The target was the ribosomal silencing factor RsfS from Erysipelotrichaceae: MSELLNLVRHTLEEKLAENIVTIDIRNVNAYTDYYVICTAKNPRHANSLVEFVEKEVTKNGFDVRLREGERESTWVLIDINEVVVHIFTEDARNTYRLEALWADQPQETL

The starting binder was an antibody Fv with heavy and light variable domains: VH: QVQLVQSGAEVKKPGASVKVSCKASGYTFTVGPINWMRQAPGQGLEWMGWILRHLGIATYADKFQGRVTFTLDTSISTAYMELSRLRSDDTAVYYCARPDDDSNAGPASLAIWGQGTLVTVSS VL: DVVMTQSPLSLPVTLGQPASISCRSSQSLLSSEGNNLLHWYLQKPGQSPQLLIYLASNRLSGVPDRFSGSGSGTDFTLKISRVEAEDVGVYYCMQVFQLPFTFGQGTKLEIK

Predicted starting complex, target first:
């Protein structure tokens, strides 16, 4: 398991992200190896999670390609090249059903 | 302030296709989806589907599956809806709409709407 | 598909009087977070729809406080405490609980 993936999953778990799912997309994507999908309690928590992930990955020498989502957004993301992290409120996660788009790929619940 | 500006009215014959544009101005696209709706003359609103901006992945209501395509050009902040094999009952005003990034209004709370594009299909 | 049923479909109201619009869904719209995933829109004559109420009961910023939303599960109500001339138009409820998203048929509010 990659150092980046482990760092991201550990950070999300430590900062109380819920229902952390990793989707292995290496067989269907030339750029990104993993999507990490999790639930935040509210938009403020979602943005806090992105900030913690950015801080930890940057501190460990990984580059953040982009962040998207505003302070009140119910869906935010951070793209760290080989790992893209998607953070939703529970209602947004159930509405958008992002992981269902990759249901035929290996998935692991943390 | 965010605006969605749509392309102008179109007149088409049955069997043709139409492509409606929806340009975001005053703001770049965010993660939230661009939704497409239509409204036939004197009728109610109908959700056609959406496109997820970051992924470029579209979801279509079953009624439109196979005839509609949503696309994005992120370099010009523009979403497109193309409807093929037009019939006279496709005559409607077509709207794009999206959530407001600056409010915690919940998923699919469509606070920002384009002005609408009338598509008329007649022989 | 979730069916949204509005009543009445036509609502003539005297200026200054209250108005009430009902919206019923064919299944519960109550999410696991405890939110009712339903929004209310007003489409004024010749205009695009505008969001009024989100998550059943929350007024969008700038919407007058004479508008209120209530209800839970399958039964929802939009109330206008004192109708004004600018309230004329068609009101729609929209469920966002599951795909495809669906609107009610619309309630046309008119001043009689």

The site combined a hydrophobic and aromatic surface on the target (Y35, W75, L77, Y96, L98, L101, W102) with acidic patches at E68/E70 and E90/D91. At the start, heavy CDR-H1 and CDR-H2 covered the hydrophobic surface, and heavy R53 formed a salt bridge with target E68. CDR-H3 reached from target E70 to T95, while CDR-L1 hydrogen-bonded to target E90 and D91.

Binder residues are marked heavy or light and numbered sequentially along each chain, not by an antibody scheme. All structures, and all gains, losses and neutral results, were computed rather than measured.

Trial 1 made the substitution heavy S103G in CDR-H3, where the serine only grazed target E72. Predicted binding was unchanged, and the starting design was kept. The glycine lay at the fringe of target E72 and S73, suggesting that the serine hydroxyl had contributed little.

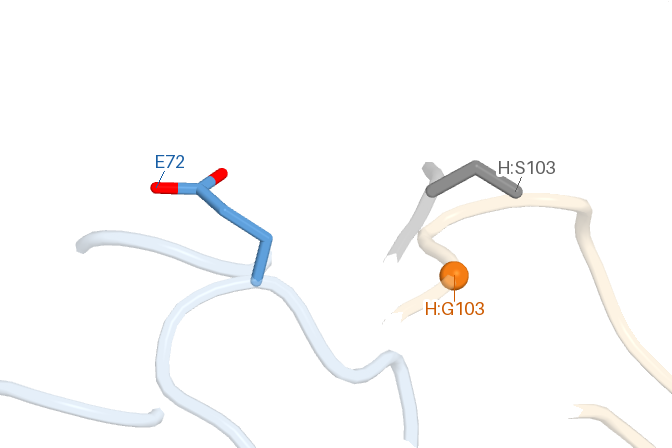
Heavy S103G beside target E72, with the old side chain in gray, the new residue in orange and the target in blue. Here and below, any dashes link polar atoms that lie close in one sampled model; the description keeps to bonds found in a majority of the models.

Trial 2 introduced heavy F29Y in CDR-H1, at a phenylalanine with no consistent target contact. Predicted affinity increased, and this became the best design so far. The tyrosine made only glancing contact with target E68, G69 and E70. Elsewhere, heavy H54 gained a hydrogen bond to target D79 and packing against V84, while heavy L55 lost contact with target L98. The added hydroxyl may have suited the polar surroundings, but the benefit could also have come indirectly, from the way CDR-H2 settled.

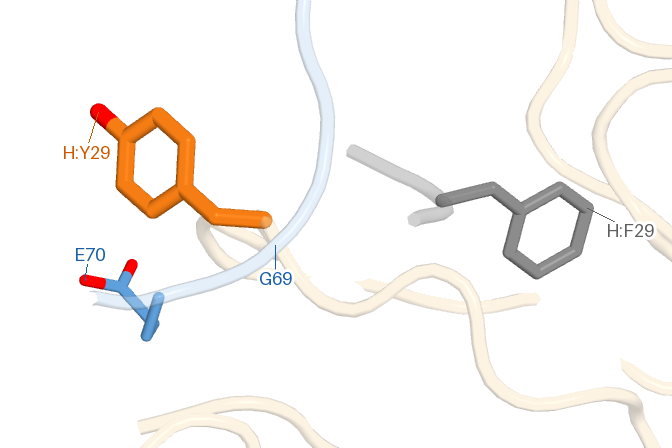
Heavy F29Y near target G69 and E70, with the old binder superimposed on the new pose.

Trial 3 tested light N35D in CDR-L1, where the asparagine hydrogen-bonded to target D91. The substitution was predicted to weaken binding greatly and was dropped. The variant could not be placed reliably on the target, so its contacts were unknown. Aspartate has nearly the shape of asparagine but lacks its hydrogen-bond donor and carries a negative charge, which probably turned an attraction to target D91 into repulsion.

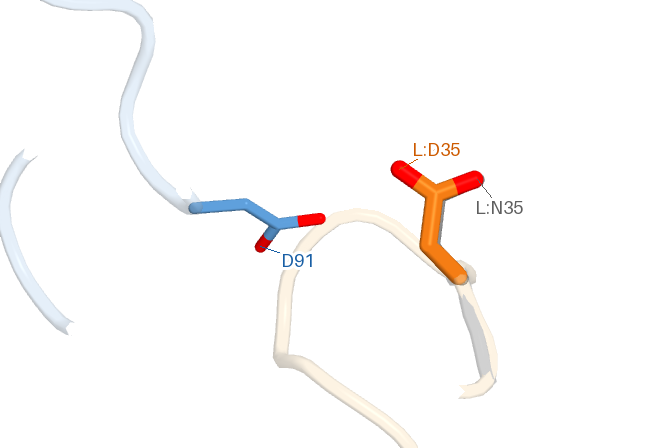
Light N35D and target D91, with the variant superimposed on the earlier design's pose.

Trial 4 made light L37M, changing a leucine that rested against target D91. Predicted affinity stayed about the same, so leucine remained. Methionine met the same target residue, and heavy L55 regained contact with target L98. Either nonpolar side chain seemed able to fill this space.

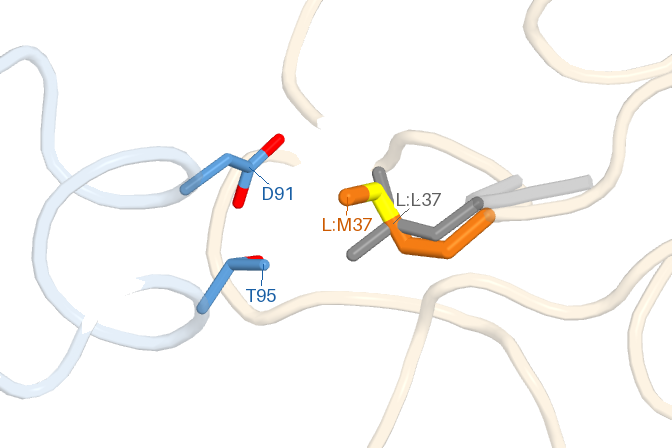
Light L37M with target D91 and T95.

Trial 5 combined light S31T and light E33D. The serine hydrogen-bonded to target D91. The glutamate lay against target E90 and D91 and hydrogen-bonded to their backbone, despite sharing their negative charge. Predicted binding was reduced, and neither substitution was kept.

The binder adopted a different pose, with these residues near the target's C-terminus. Light T31 skimmed target D104, while light D33 leaned on target P106 and hydrogen-bonded to the backbone of Q107. An added methyl group or a shortened acidic side chain may have spoiled the original hydrogen-bond geometry, but their effects could not be separated.

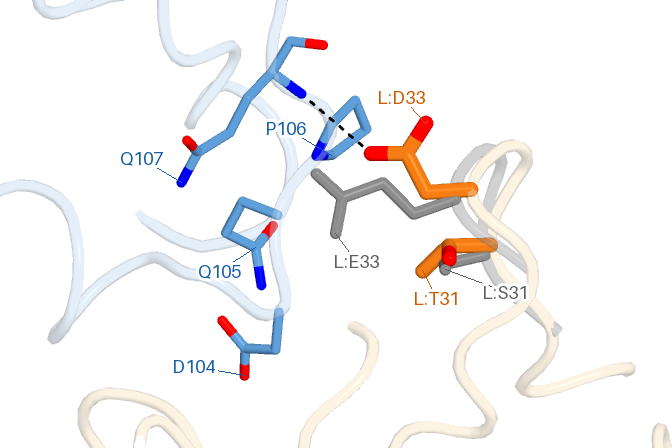
Light S31T and E33D with target D104, Q105, P106 and Q107, the old binder overlaid on the new pose.

Trial 6 placed heavy L55F in CDR-H2, where the leucine contacted target Y35. Predicted binding was essentially unchanged, and leucine stayed. The larger ring reached target H86 and L98 as well as Y35. Its neighbor, heavy H54, gave up its hydrogen bond to target D79 and its contact with V84, and instead bonded to and lay against target E68. The broader packing may have been offset by that rearrangement.

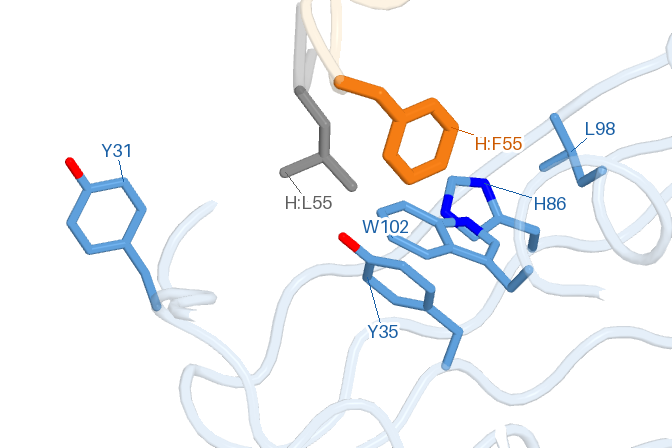
Heavy L55F among target Y31, Y35, H86, L98 and W102.

Trial 7 tried heavy L55I at the same leucine beside target Y35. Predicted affinity again held level, and the substitution was not adopted. Isoleucine contacted target Y35, L98 and W102. In CDR-H3, the backbone of heavy D101 gained a hydrogen bond to target S73, and that of heavy N104 gained one to the backbone of target E72. The added contacts brought no clear benefit, suggesting that packing at heavy position 55 was not limiting.

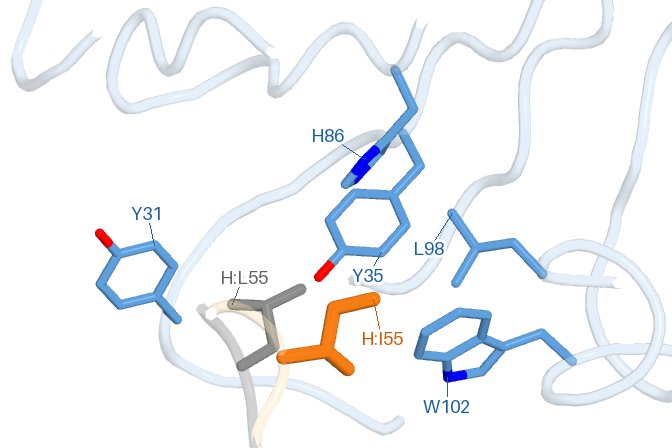
Heavy L55I among target Y31, Y35, H86, L98 and W102.

Trial 8 made heavy P107L in CDR-H3, where the proline sat against target D91, A92, T95 and Y96. The effect on predicted binding was neutral, so proline was retained. Leucine kept target D91 and A92 and reached T74, but no longer packed against T95 or Y96. It appeared to trade one patch for another of similar value.

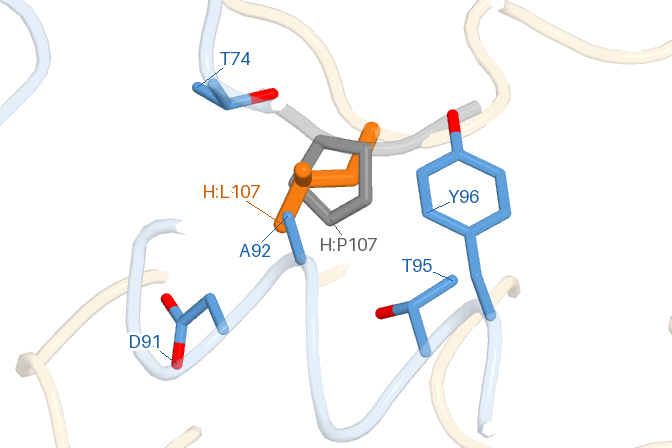
Heavy P107L with target T74, D91, A92, T95 and Y96.

Trial 9 introduced heavy A58T in CDR-H2, at an alanine that made no persistent contact with the target. It was predicted to strengthen binding greatly and joined heavy F29Y in the best design so far. The threonine only brushed target L101, which heavy I57 ceased to pack against, and heavy A108 replaced heavy P107 against target Y96. These small shifts did not explain so large a gain. A β-branched residue may have steadied the strand leaving CDR-H2, though this remained conjecture.

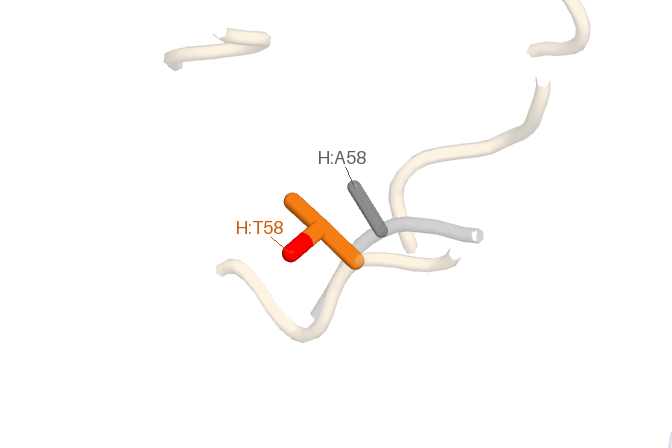
Heavy A58T, with no target residue near enough to be drawn.

Trial 10 paired heavy L55G with light F97W in CDR-L3. The leucine now lay against target Y31 and Y35, and the phenylalanine lightly touched target N94 and T95. Predicted affinity was about the same, and the pair was set aside. Glycine kept only a trace of contact with target Y31, as did tryptophan with target N94. Heavy H54, however, gained packing and a hydrogen bond with target Y31, which may have compensated for the missing leucine side chain. The tryptophan's own effect was not isolated.

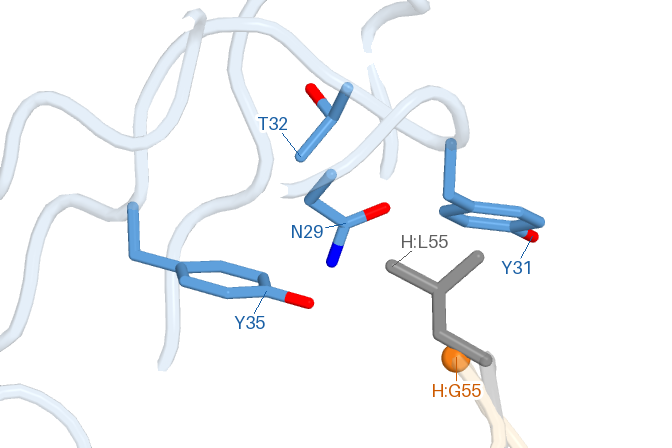
Heavy L55G with target N29, Y31, T32 and Y35.

Trial 11 tested heavy H54N. The histidine nestled against target L66, L77 and V84 and hydrogen-bonded to target D79. Predicted affinity decreased sharply, and histidine was kept. Asparagine made only marginal contact with target E68 and L77. Although it can also donate a hydrogen bond, it was probably too small to match a ring that both covered the hydrophobic strand residues and reached the carboxylate.

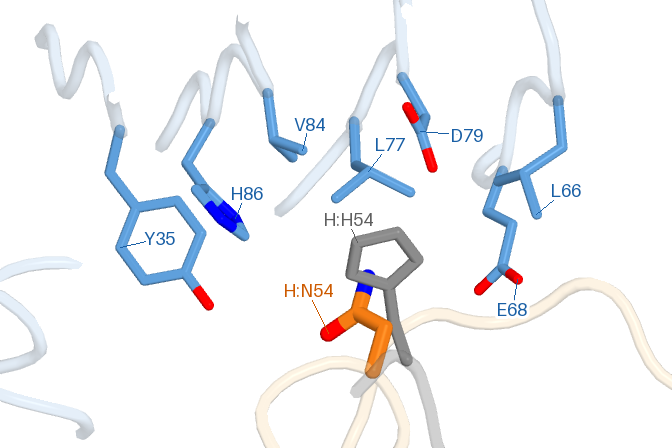
Heavy H54N with target Y35, L66, E68, L77, D79, V84 and H86.

Trial 12 combined heavy D102E with light F97W. The CDR-H3 aspartate sat near the similarly charged target E70, and the phenylalanine grazed target N94 and T95. The pair was predicted to weaken binding and was discarded. The glutamate had no stable target contact, and the tryptophan grazed the same residues as before. The contacts did not account for the loss, since moving an acid away from target E70 might have been expected to help. Light F97W had been tolerated in trial 10, but was not alone there either, so the cause remained open.

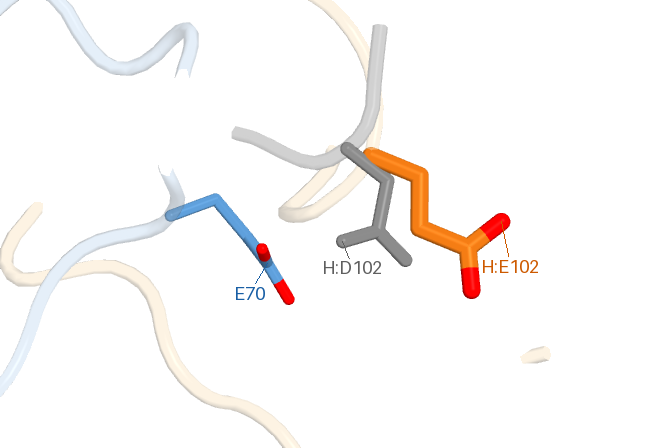
Heavy D102E and target E70.

Trial 13 brought together heavy G32D in CDR-H1 and light L99Q in CDR-L3. The glycine had scant contact with target W75, as did the leucine with target T95 and Y96. Predicted binding was improved, and both substitutions entered the best design so far.

Heavy D32 hydrogen-bonded to target Y96, and light Q99 to the backbone of target T95 and Y96. Heavy P107 also took back the packing against target Y96 from heavy A108. Replacing loose contacts with hydrogen bonds from both chains probably secured this end of the target helix, although neither substitution could be credited alone.

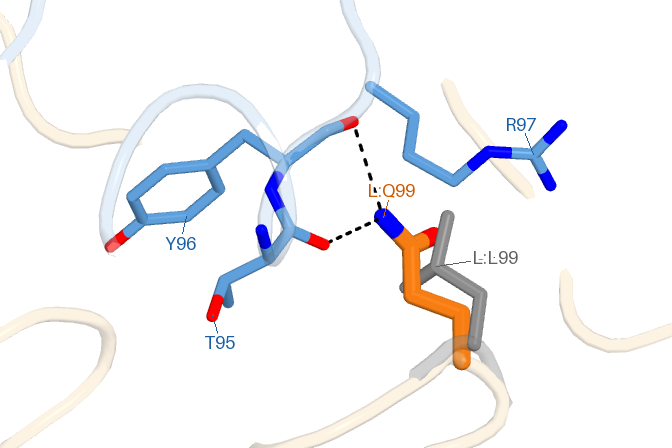
Light L99Q with target T95, Y96 and R97.

Trial 14 made heavy R53A, at the arginine that formed a salt bridge with target E68. Predicted affinity decreased, so arginine stayed. Alanine made no lasting contact with the target. Heavy Y29 also lost the backbone hydrogen bond to target G69 and the packing against E70 that it had acquired by then, and heavy H54 lost contact with target V84. The salt bridge likely both matched the acidic patch and helped position the neighboring residues.

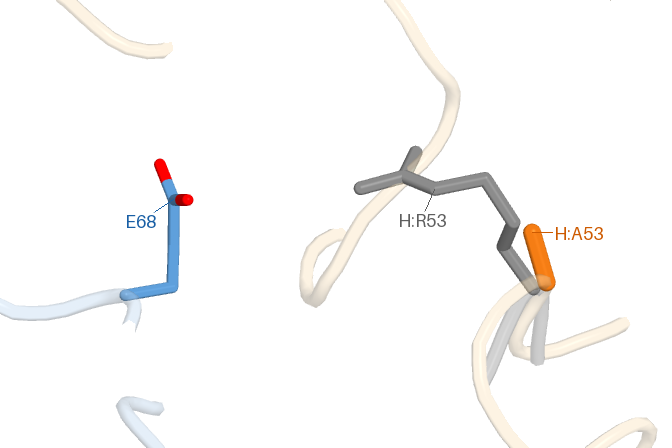
Heavy R53A and target E68.

Trial 15 introduced heavy L52S, where the leucine lay against target W75. Predicted binding was reduced, and the substitution was rejected. Serine scarcely reached the tryptophan. Heavy D32 lost its hydrogen bond to target Y96, and heavy H54 shifted its packing from target D79 and V84 to E68. A small polar side chain was probably a poor cover for the indole ring and gave less support to the surrounding loops.

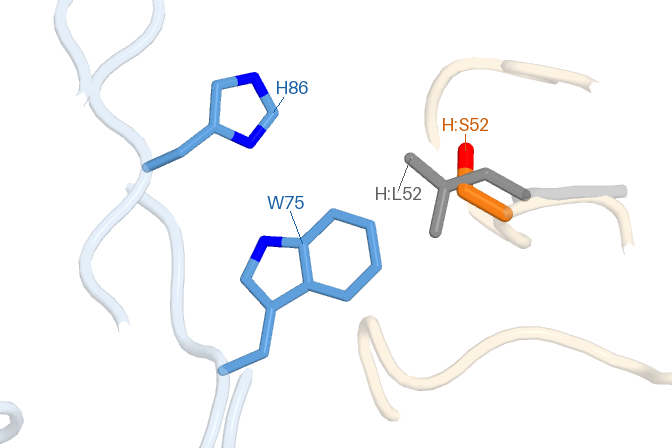
Heavy L52S with target W75 and H86.

The best design overall came from trial 13 and carried heavy F29Y, heavy G32D, heavy A58T and light L99Q. Its predicted binding was greatly improved over the start, and its interface was modelled with confidence.

Its sequence was: VH: QVQLVQSGAEVKKPGASVKVSCKASGYTYTVDPINWMRQAPGQGLEWMGWILRHLGITTYADKFQGRVTFTLDTSISTAYMELSRLRSDDTAVYYCARPDDDSNAGPASLAIWGQGTLVTVSS VL: DVVMTQSPLSLPVTLGQPASISCRSSQSLLSSEGNNLLHWYLQKPGQSPQLLIYLASNRLSGVPDRFSGSGSGTDFTLKISRVEAEDVGVYYCMQVFQQPFTFGQGTKLEIK

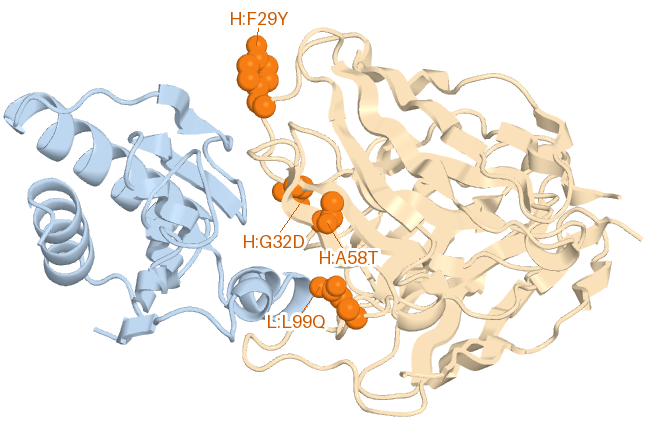
The whole final complex, with the target in pale blue, the binder in pale orange and the side chains that differ from the start as orange spheres.

Against this target, the predictions favored a CDR-H2 fitted closely to the strands. That meant a bulky hydrophobic residue at heavy 52 against target W75, a positive arginine at heavy 53 for target E68, and histidine at heavy 54 to cover target L66, L77 and V84 while bonding to D79. They also favored tyrosine at heavy 29 beside the target's G69/E70 loop and, for unclear reasons, threonine at heavy 58. At the target helix they preferred well-placed polar groups: light S31 and N35 as donors to target D91, and heavy D32 with light Q99, tested only together, around target T95 and Y96.

Heavy 55, 103 and 107 and light 37 tolerated the substitutions tried without predicted gain, even when contacts were added. The predictions argued against shrinking heavy 52, 53 or 54, against placing an acid at light 35 opposite target D91, and against the seemingly conservative pairs light S31T with E33D and heavy D102E with light F97W.